User: The target is the CRISPR-associated endoribonuclease Cas2 from Haloferacaceae.

Target sequence: MVHLIVIYDAKAERTRHYRTYLRRHLTHLQQSVFEGDVTAGTADEIRETMDGLVSESAYDAAVVYEVSSQSYLKREAYGDDPADDKHIL

Starting antibody Fv, numbered sequentially along each chain: VH: QVQLVQSGGGLVQPGGSLRVSCAASGFPLEYFGIDWVRQAPGKGFEWVGRSRAVSPDYTTEYAASVRGRFTISRHTSEDLLYLELNTVKTEDTAVYFCAREISSRYSSSRKRNQFEIWGQGTMVTVSS VL: DIQMTQSPSSVSASVGDRVIITCRASQGISNNLAWYQQKPGRAPRLLIYDASNLLSGVPSRFSGRGSGTEFTLTINSLQPEDFATYYCQQFSSNPVTFGGGTKVEIK

Advisor: All structures and changes in binding here are predictions, not measurements.

User: What does heavy-chain Tyr31 to Gly do in CDR-H1?

Advisor: It is predicted to impair binding severely. The tyrosine lies against target Tyr21, Thr49 and Leu53 and hydrogen-bonds to target Arg24. Glycine has no side chain to do either, and the variant cannot be placed reliably.

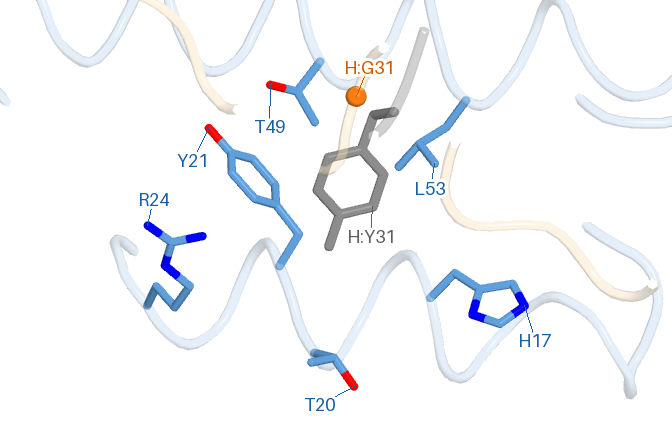
Heavy-chain Tyr31 to Gly near target Tyr21, Arg24, Thr49 and Leu53, with the old side chain gray, the new orange and the target blue. Dashes in these pictures mark polar contacts in a single prediction; some don't hold up in repeat predictions, and the text doesn't count them.

User: And heavy-chain Ser104 to Asn, in CDR-H3?

Advisor: Predicted binding is reduced. Serine hydrogen-bonds to target Asp51 through both backbone and side chain. The larger asparagine may not fit that arrangement, though its binding geometry is too uncertain to tell.

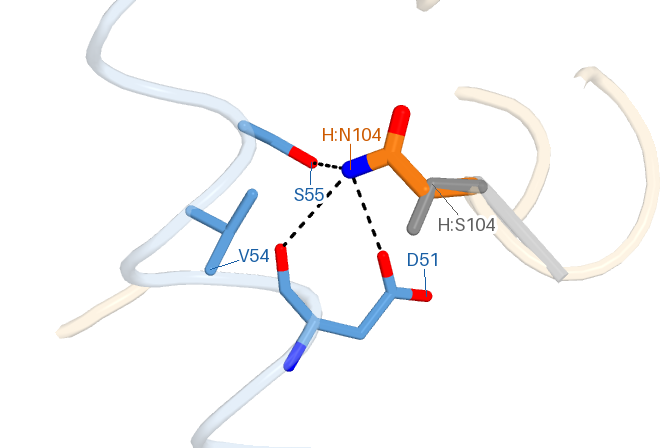
Heavy-chain Ser104 to Asn beside target Asp51.

User: What about heavy-chain Ser55 to Lys, in CDR-H2?

Advisor: This is predicted to be very harmful. Serine rests against target His17, and a long, positive side chain may be crowded there or repelled by nearby target Arg14. No dependable model emerges to check this, and the starting sequence remains the working design.

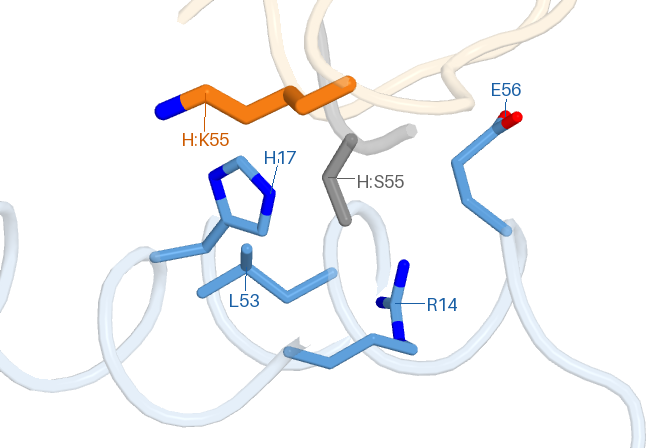
Heavy-chain Ser55 to Lys, overlaid on the earlier pose, with target Arg14 and His17.

User: How does heavy-chain Phe32 to His fare in CDR-H1?

Advisor: The modelled interface improves, and the mutation is kept. Phenylalanine touches target Glu48, Thr49 and Gly52. Histidine stays against Gly52 and hydrogen-bonds to the Glu48 backbone, suggesting that a polar ring suits this spot. Salt bridges shift too: heavy-chain Arg100 gains one with target Asp51, while heavy-chain Arg105 loses its own with Glu48.

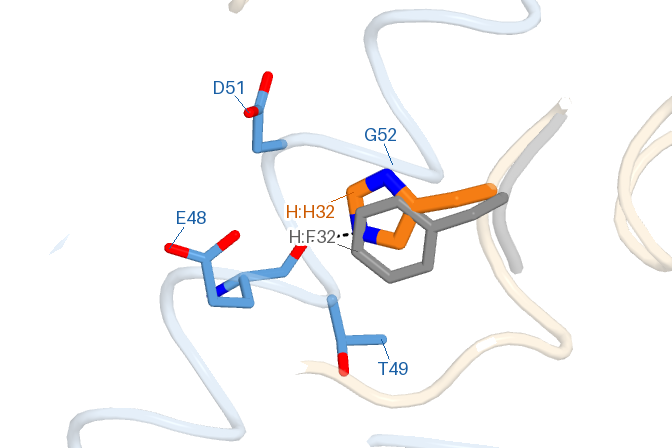
Heavy-chain Phe32 to His among target Glu48, Thr49, Asp51 and Gly52.

User: What happens with heavy-chain Tyr31 to His?

Advisor: Predicted binding is reduced, so tyrosine stays. Histidine still meets target Thr49 and Leu53 but loses target Tyr21 and the hydrogen bond to target Arg24. The salt bridge from heavy-chain Glu30 to Arg24 also goes. Tyrosine's longer reach seems necessary to span this patch.

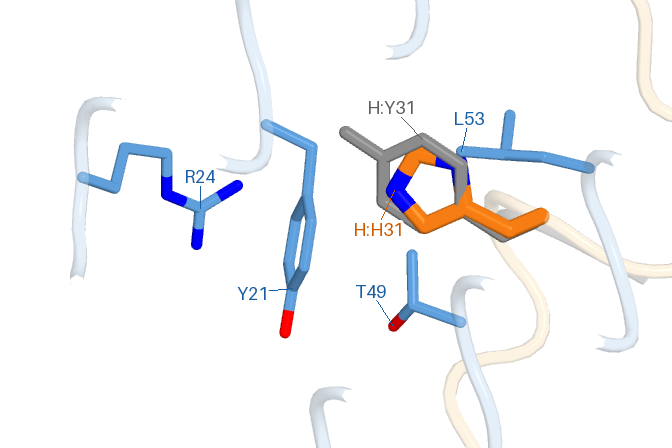
Heavy-chain Tyr31 to His with target Tyr21, Arg24, Thr49 and Leu53.

User: And heavy-chain Pro28 to Leu, also in CDR-H1?

Advisor: It is predicted to stabilize the complex and joins the working design. Both residues lie against target Glu45, so the contacts explain little, though leucine may cover more nonpolar surface. Elsewhere, heavy-chain Arg52 gains a hydrogen bond to the target Glu56 backbone, and the bridge from heavy-chain Glu30 to target Arg24 is lost.

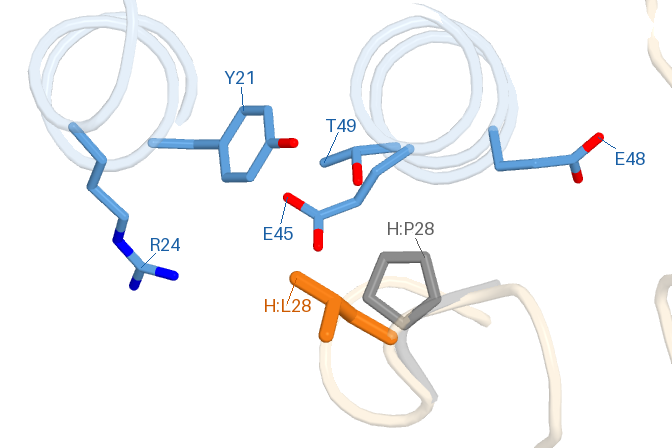
Heavy-chain Pro28 to Leu near target Tyr21 and Glu45.

User: What does heavy-chain Arg110 to Val do in CDR-H3?

Advisor: It is predicted to be harmless, but is not kept. Valine still touches target Ala58 while giving up arginine's hydrogen bond to that residue's backbone. The bond apparently contributes little.

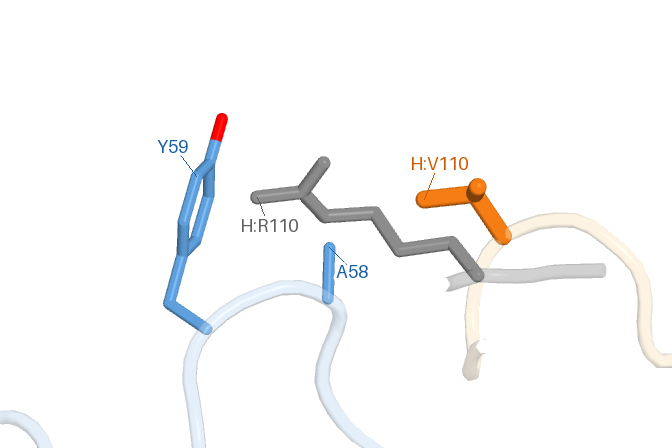
Heavy-chain Arg110 to Val beside target Ala58 and Tyr59.

User: How about heavy-chain His32 to Thr?

Advisor: The modelled interface deteriorates. Threonine holds neither the hydrogen bond to the target Glu48 backbone nor the contact with target Gly52. It is polar but probably too short, and the returning bridge from heavy-chain Glu30 to target Arg24 does not compensate.

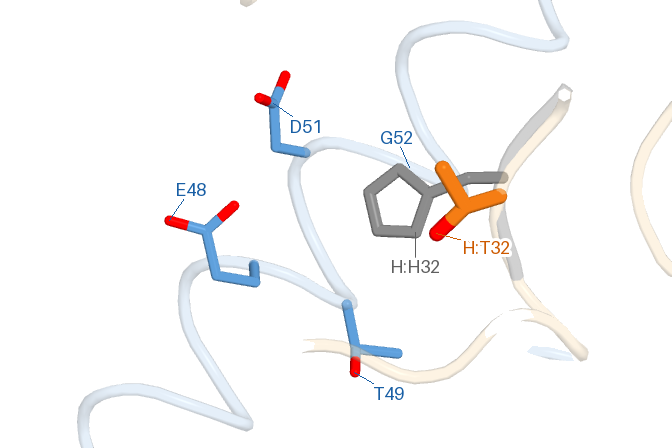
Heavy-chain His32 to Thr facing target Glu48 and Gly52.

User: And heavy-chain Leu28 to Ile?

Advisor: Predicted binding is essentially unchanged, and leucine stays. Isoleucine keeps the contact with target Glu45 and adds target Tyr21. Either branched hydrophobic shape appears to serve.

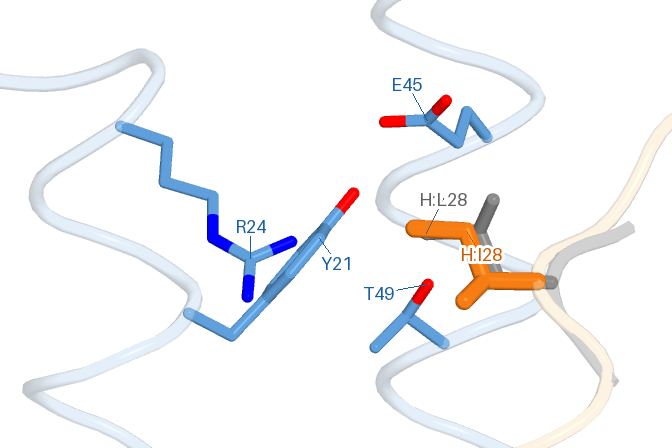
Heavy-chain Leu28 to Ile with target Tyr21 and Glu45.

User: What comes of heavy-chain Ala53 to Tyr, in CDR-H2?

Advisor: It is predicted to destabilize the complex greatly. Tyrosine retains alanine's contact with target Glu56 and even hydrogen-bonds to target His17. The contacts do not explain the loss, but the bulky ring may strain a snug fit.

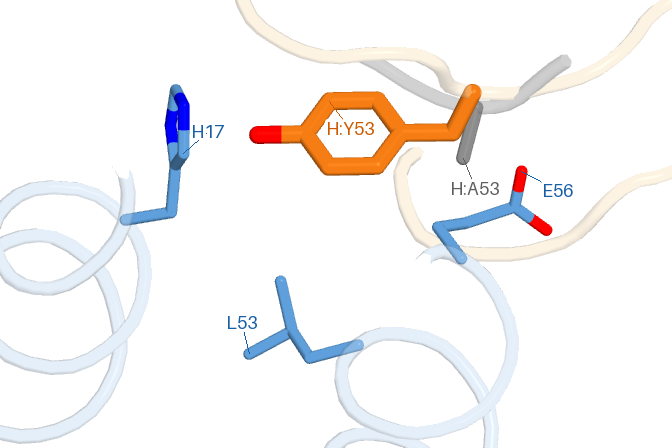
Heavy-chain Ala53 to Tyr near target His17, Leu53 and Glu56.

User: What about heavy-chain Gly33 to Arg, in CDR-H1?

Advisor: Predicted binding is about the same, so glycine remains. Arginine preserves the backbone hydrogen bond to target Glu56 and adds packing and a salt bridge with it. Heavy-chain Arg52 already pairs with that glutamate in the starting design, so another positive partner may be redundant.

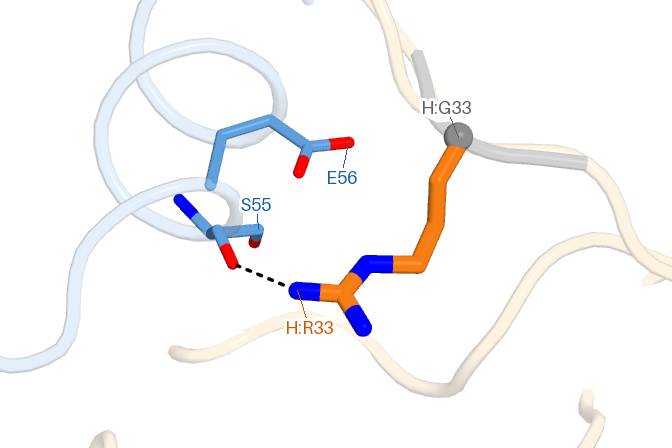
Heavy-chain Gly33 to Arg beside target Ser55 and Glu56.

User: What does heavy-chain His32 to Phe do with Leu28 in place?

Advisor: The reversal is predicted to impair binding sharply. Phenylalanine touches target Glu48 and Gly52 but cannot donate the hydrogen bond to the Glu48 backbone. Heavy-chain Glu101 also comes close to the like-charged target Glu56, and heavy-chain Arg112 loses packing against target Ser55. These shifts may add to the cost.

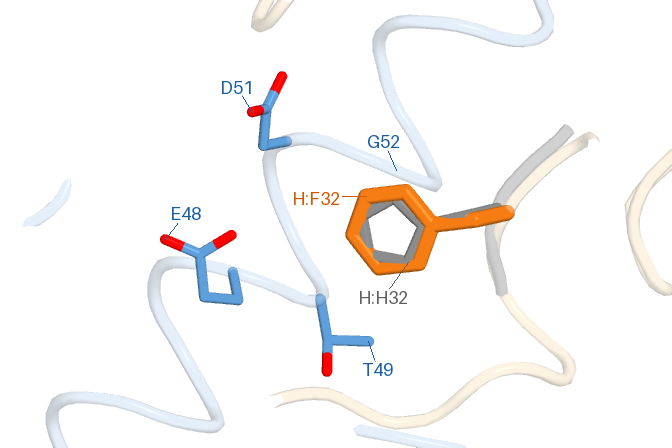
Heavy-chain His32 to Phe with target Glu48 and Gly52.

User: And heavy-chain Arg112 to His, in CDR-H3?

Advisor: This is predicted to be neutral and is not adopted. Histidine still packs against target Ser55 and hydrogen-bonds to its backbone, losing only the bond to its side chain. Arginine's length and charge seem dispensable.

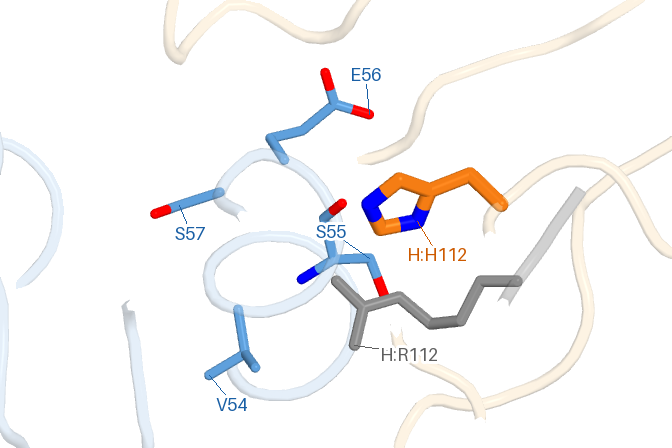
Heavy-chain Arg112 to His beside target Ser55.

User: How does heavy-chain Arg105 to Lys fare in the same loop?

Advisor: Predicted binding hardly moves, and arginine stays. In the working design it only grazes target Glu48, and lysine makes no lasting contact, so there seems little to lose.

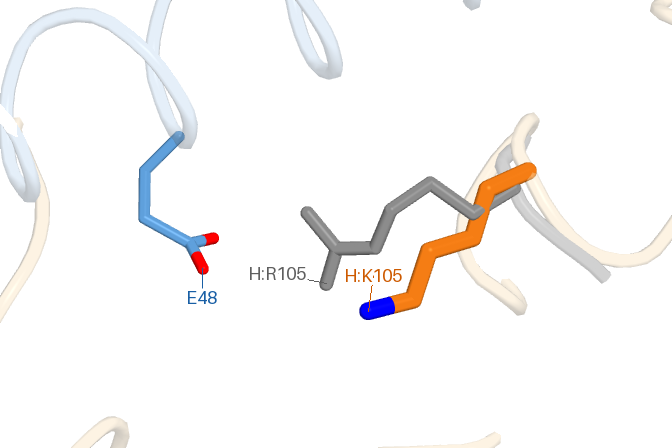
Heavy-chain Arg105 to Lys near target Glu48.

User: What about heavy-chain Leu28 to Lys?

Advisor: The mutation is predicted to be harmful. Lysine lies against target Glu45 without forming a salt bridge, although heavy-chain Glu30 regains its bridge to target Arg24. Since leucine and isoleucine both do better, the site probably prefers hydrophobic bulk to charge.

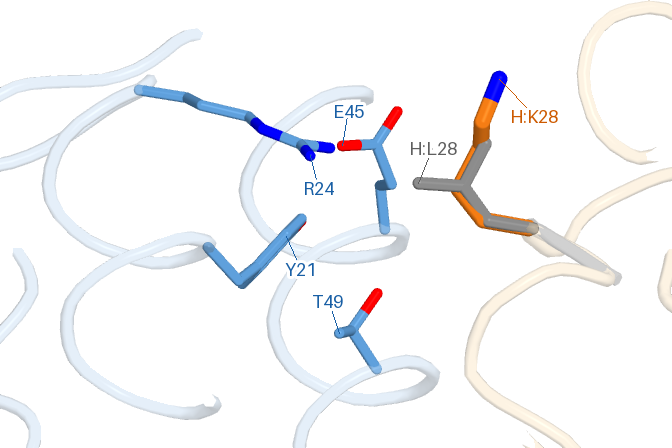
Heavy-chain Leu28 to Lys with target Tyr21, Arg24 and Glu45.

User: And heavy-chain Ser104 to Pro?

Advisor: It is predicted to destabilize the complex. Proline touches target Asp51 and Val54, but with neither a hydroxyl nor a backbone NH, it loses both hydrogen bonds to Asp51. Together with the asparagine variant, this suggests a need for a small donor.

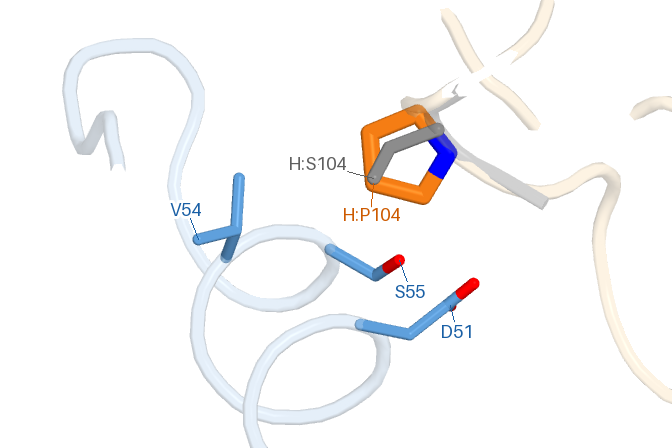
Heavy-chain Ser104 to Pro beside target Asp51 and Val54.

User: What does heavy-chain Glu101 to Met do in CDR-H3?

Advisor: It is predicted to improve binding and enters the working design. Glutamate has no stable target contact, and methionine only brushes target Ser55, while heavy-chain Ser109 gains a hydrogen bond to the target Ser57 backbone. The benefit may come from removing negative charge near an acidic surface, or from the loop settling differently.

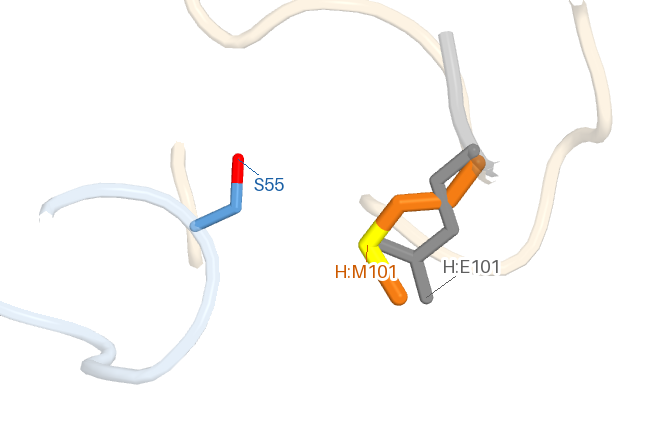
Heavy-chain Glu101 to Met near target Ser55.

User: Which design comes out best?

Advisor: The one combining heavy-chain Pro28 to Leu, Phe32 to His and Glu101 to Met. Its predicted binding is much better than the start's, though confidence in the modelled interface is moderate.

Final sequence: VH: QVQLVQSGGGLVQPGGSLRVSCAASGFLLEYHGIDWVRQAPGKGFEWVGRSRAVSPDYTTEYAASVRGRFTISRHTSEDLLYLELNTVKTEDTAVYFCARMISSRYSSSRKRNQFEIWGQGTMVTVSS VL: DIQMTQSPSSVSASVGDRVIITCRASQGISNNLAWYQQKPGRAPRLLIYDASNLLSGVPSRFSGRGSGTEFTLTINSLQPEDFATYYCQQFSSNPVTFGGGTKVEIK

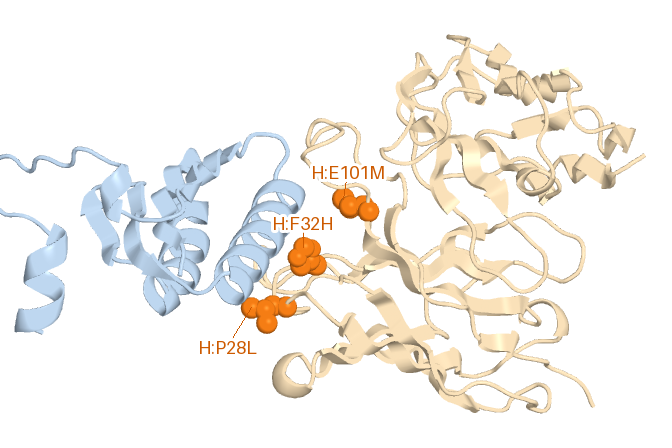
The final complex, with the target pale blue, the binder pale orange and the mutated side chains as orange spheres.

User: What does this target want from a binder?

Advisor: The predictions favor a heavy chain that grips the helical stretch from target Glu45 to Glu56 and the neighboring Tyr21 and Arg24; the light chain makes no modelled contact. In CDR-H1, they favor leucine or isoleucine at 28, tyrosine at 31 to span hydrophobic and polar partners, and histidine at 32 to reach the target Glu48 backbone. In CDR-H3, they favor serine at 104 for its paired hydrogen bonds to target Asp51, and uncharged methionine over glutamate at 101.

Heavy-chain Arg50, Arg52 and Arg100 pair with target Glu56 and Glu48 in the final model, though none is tested by mutation. Adding arginine at heavy-chain 33 brings no predicted gain, and 105, 110 and 112 tolerate the replacements tried. The predictions disfavor shrinking heavy-chain 31, putting lysine at 28, losing the hydrogen bonds at 32 or 104, and placing large side chains at 53 or 55, near target His17.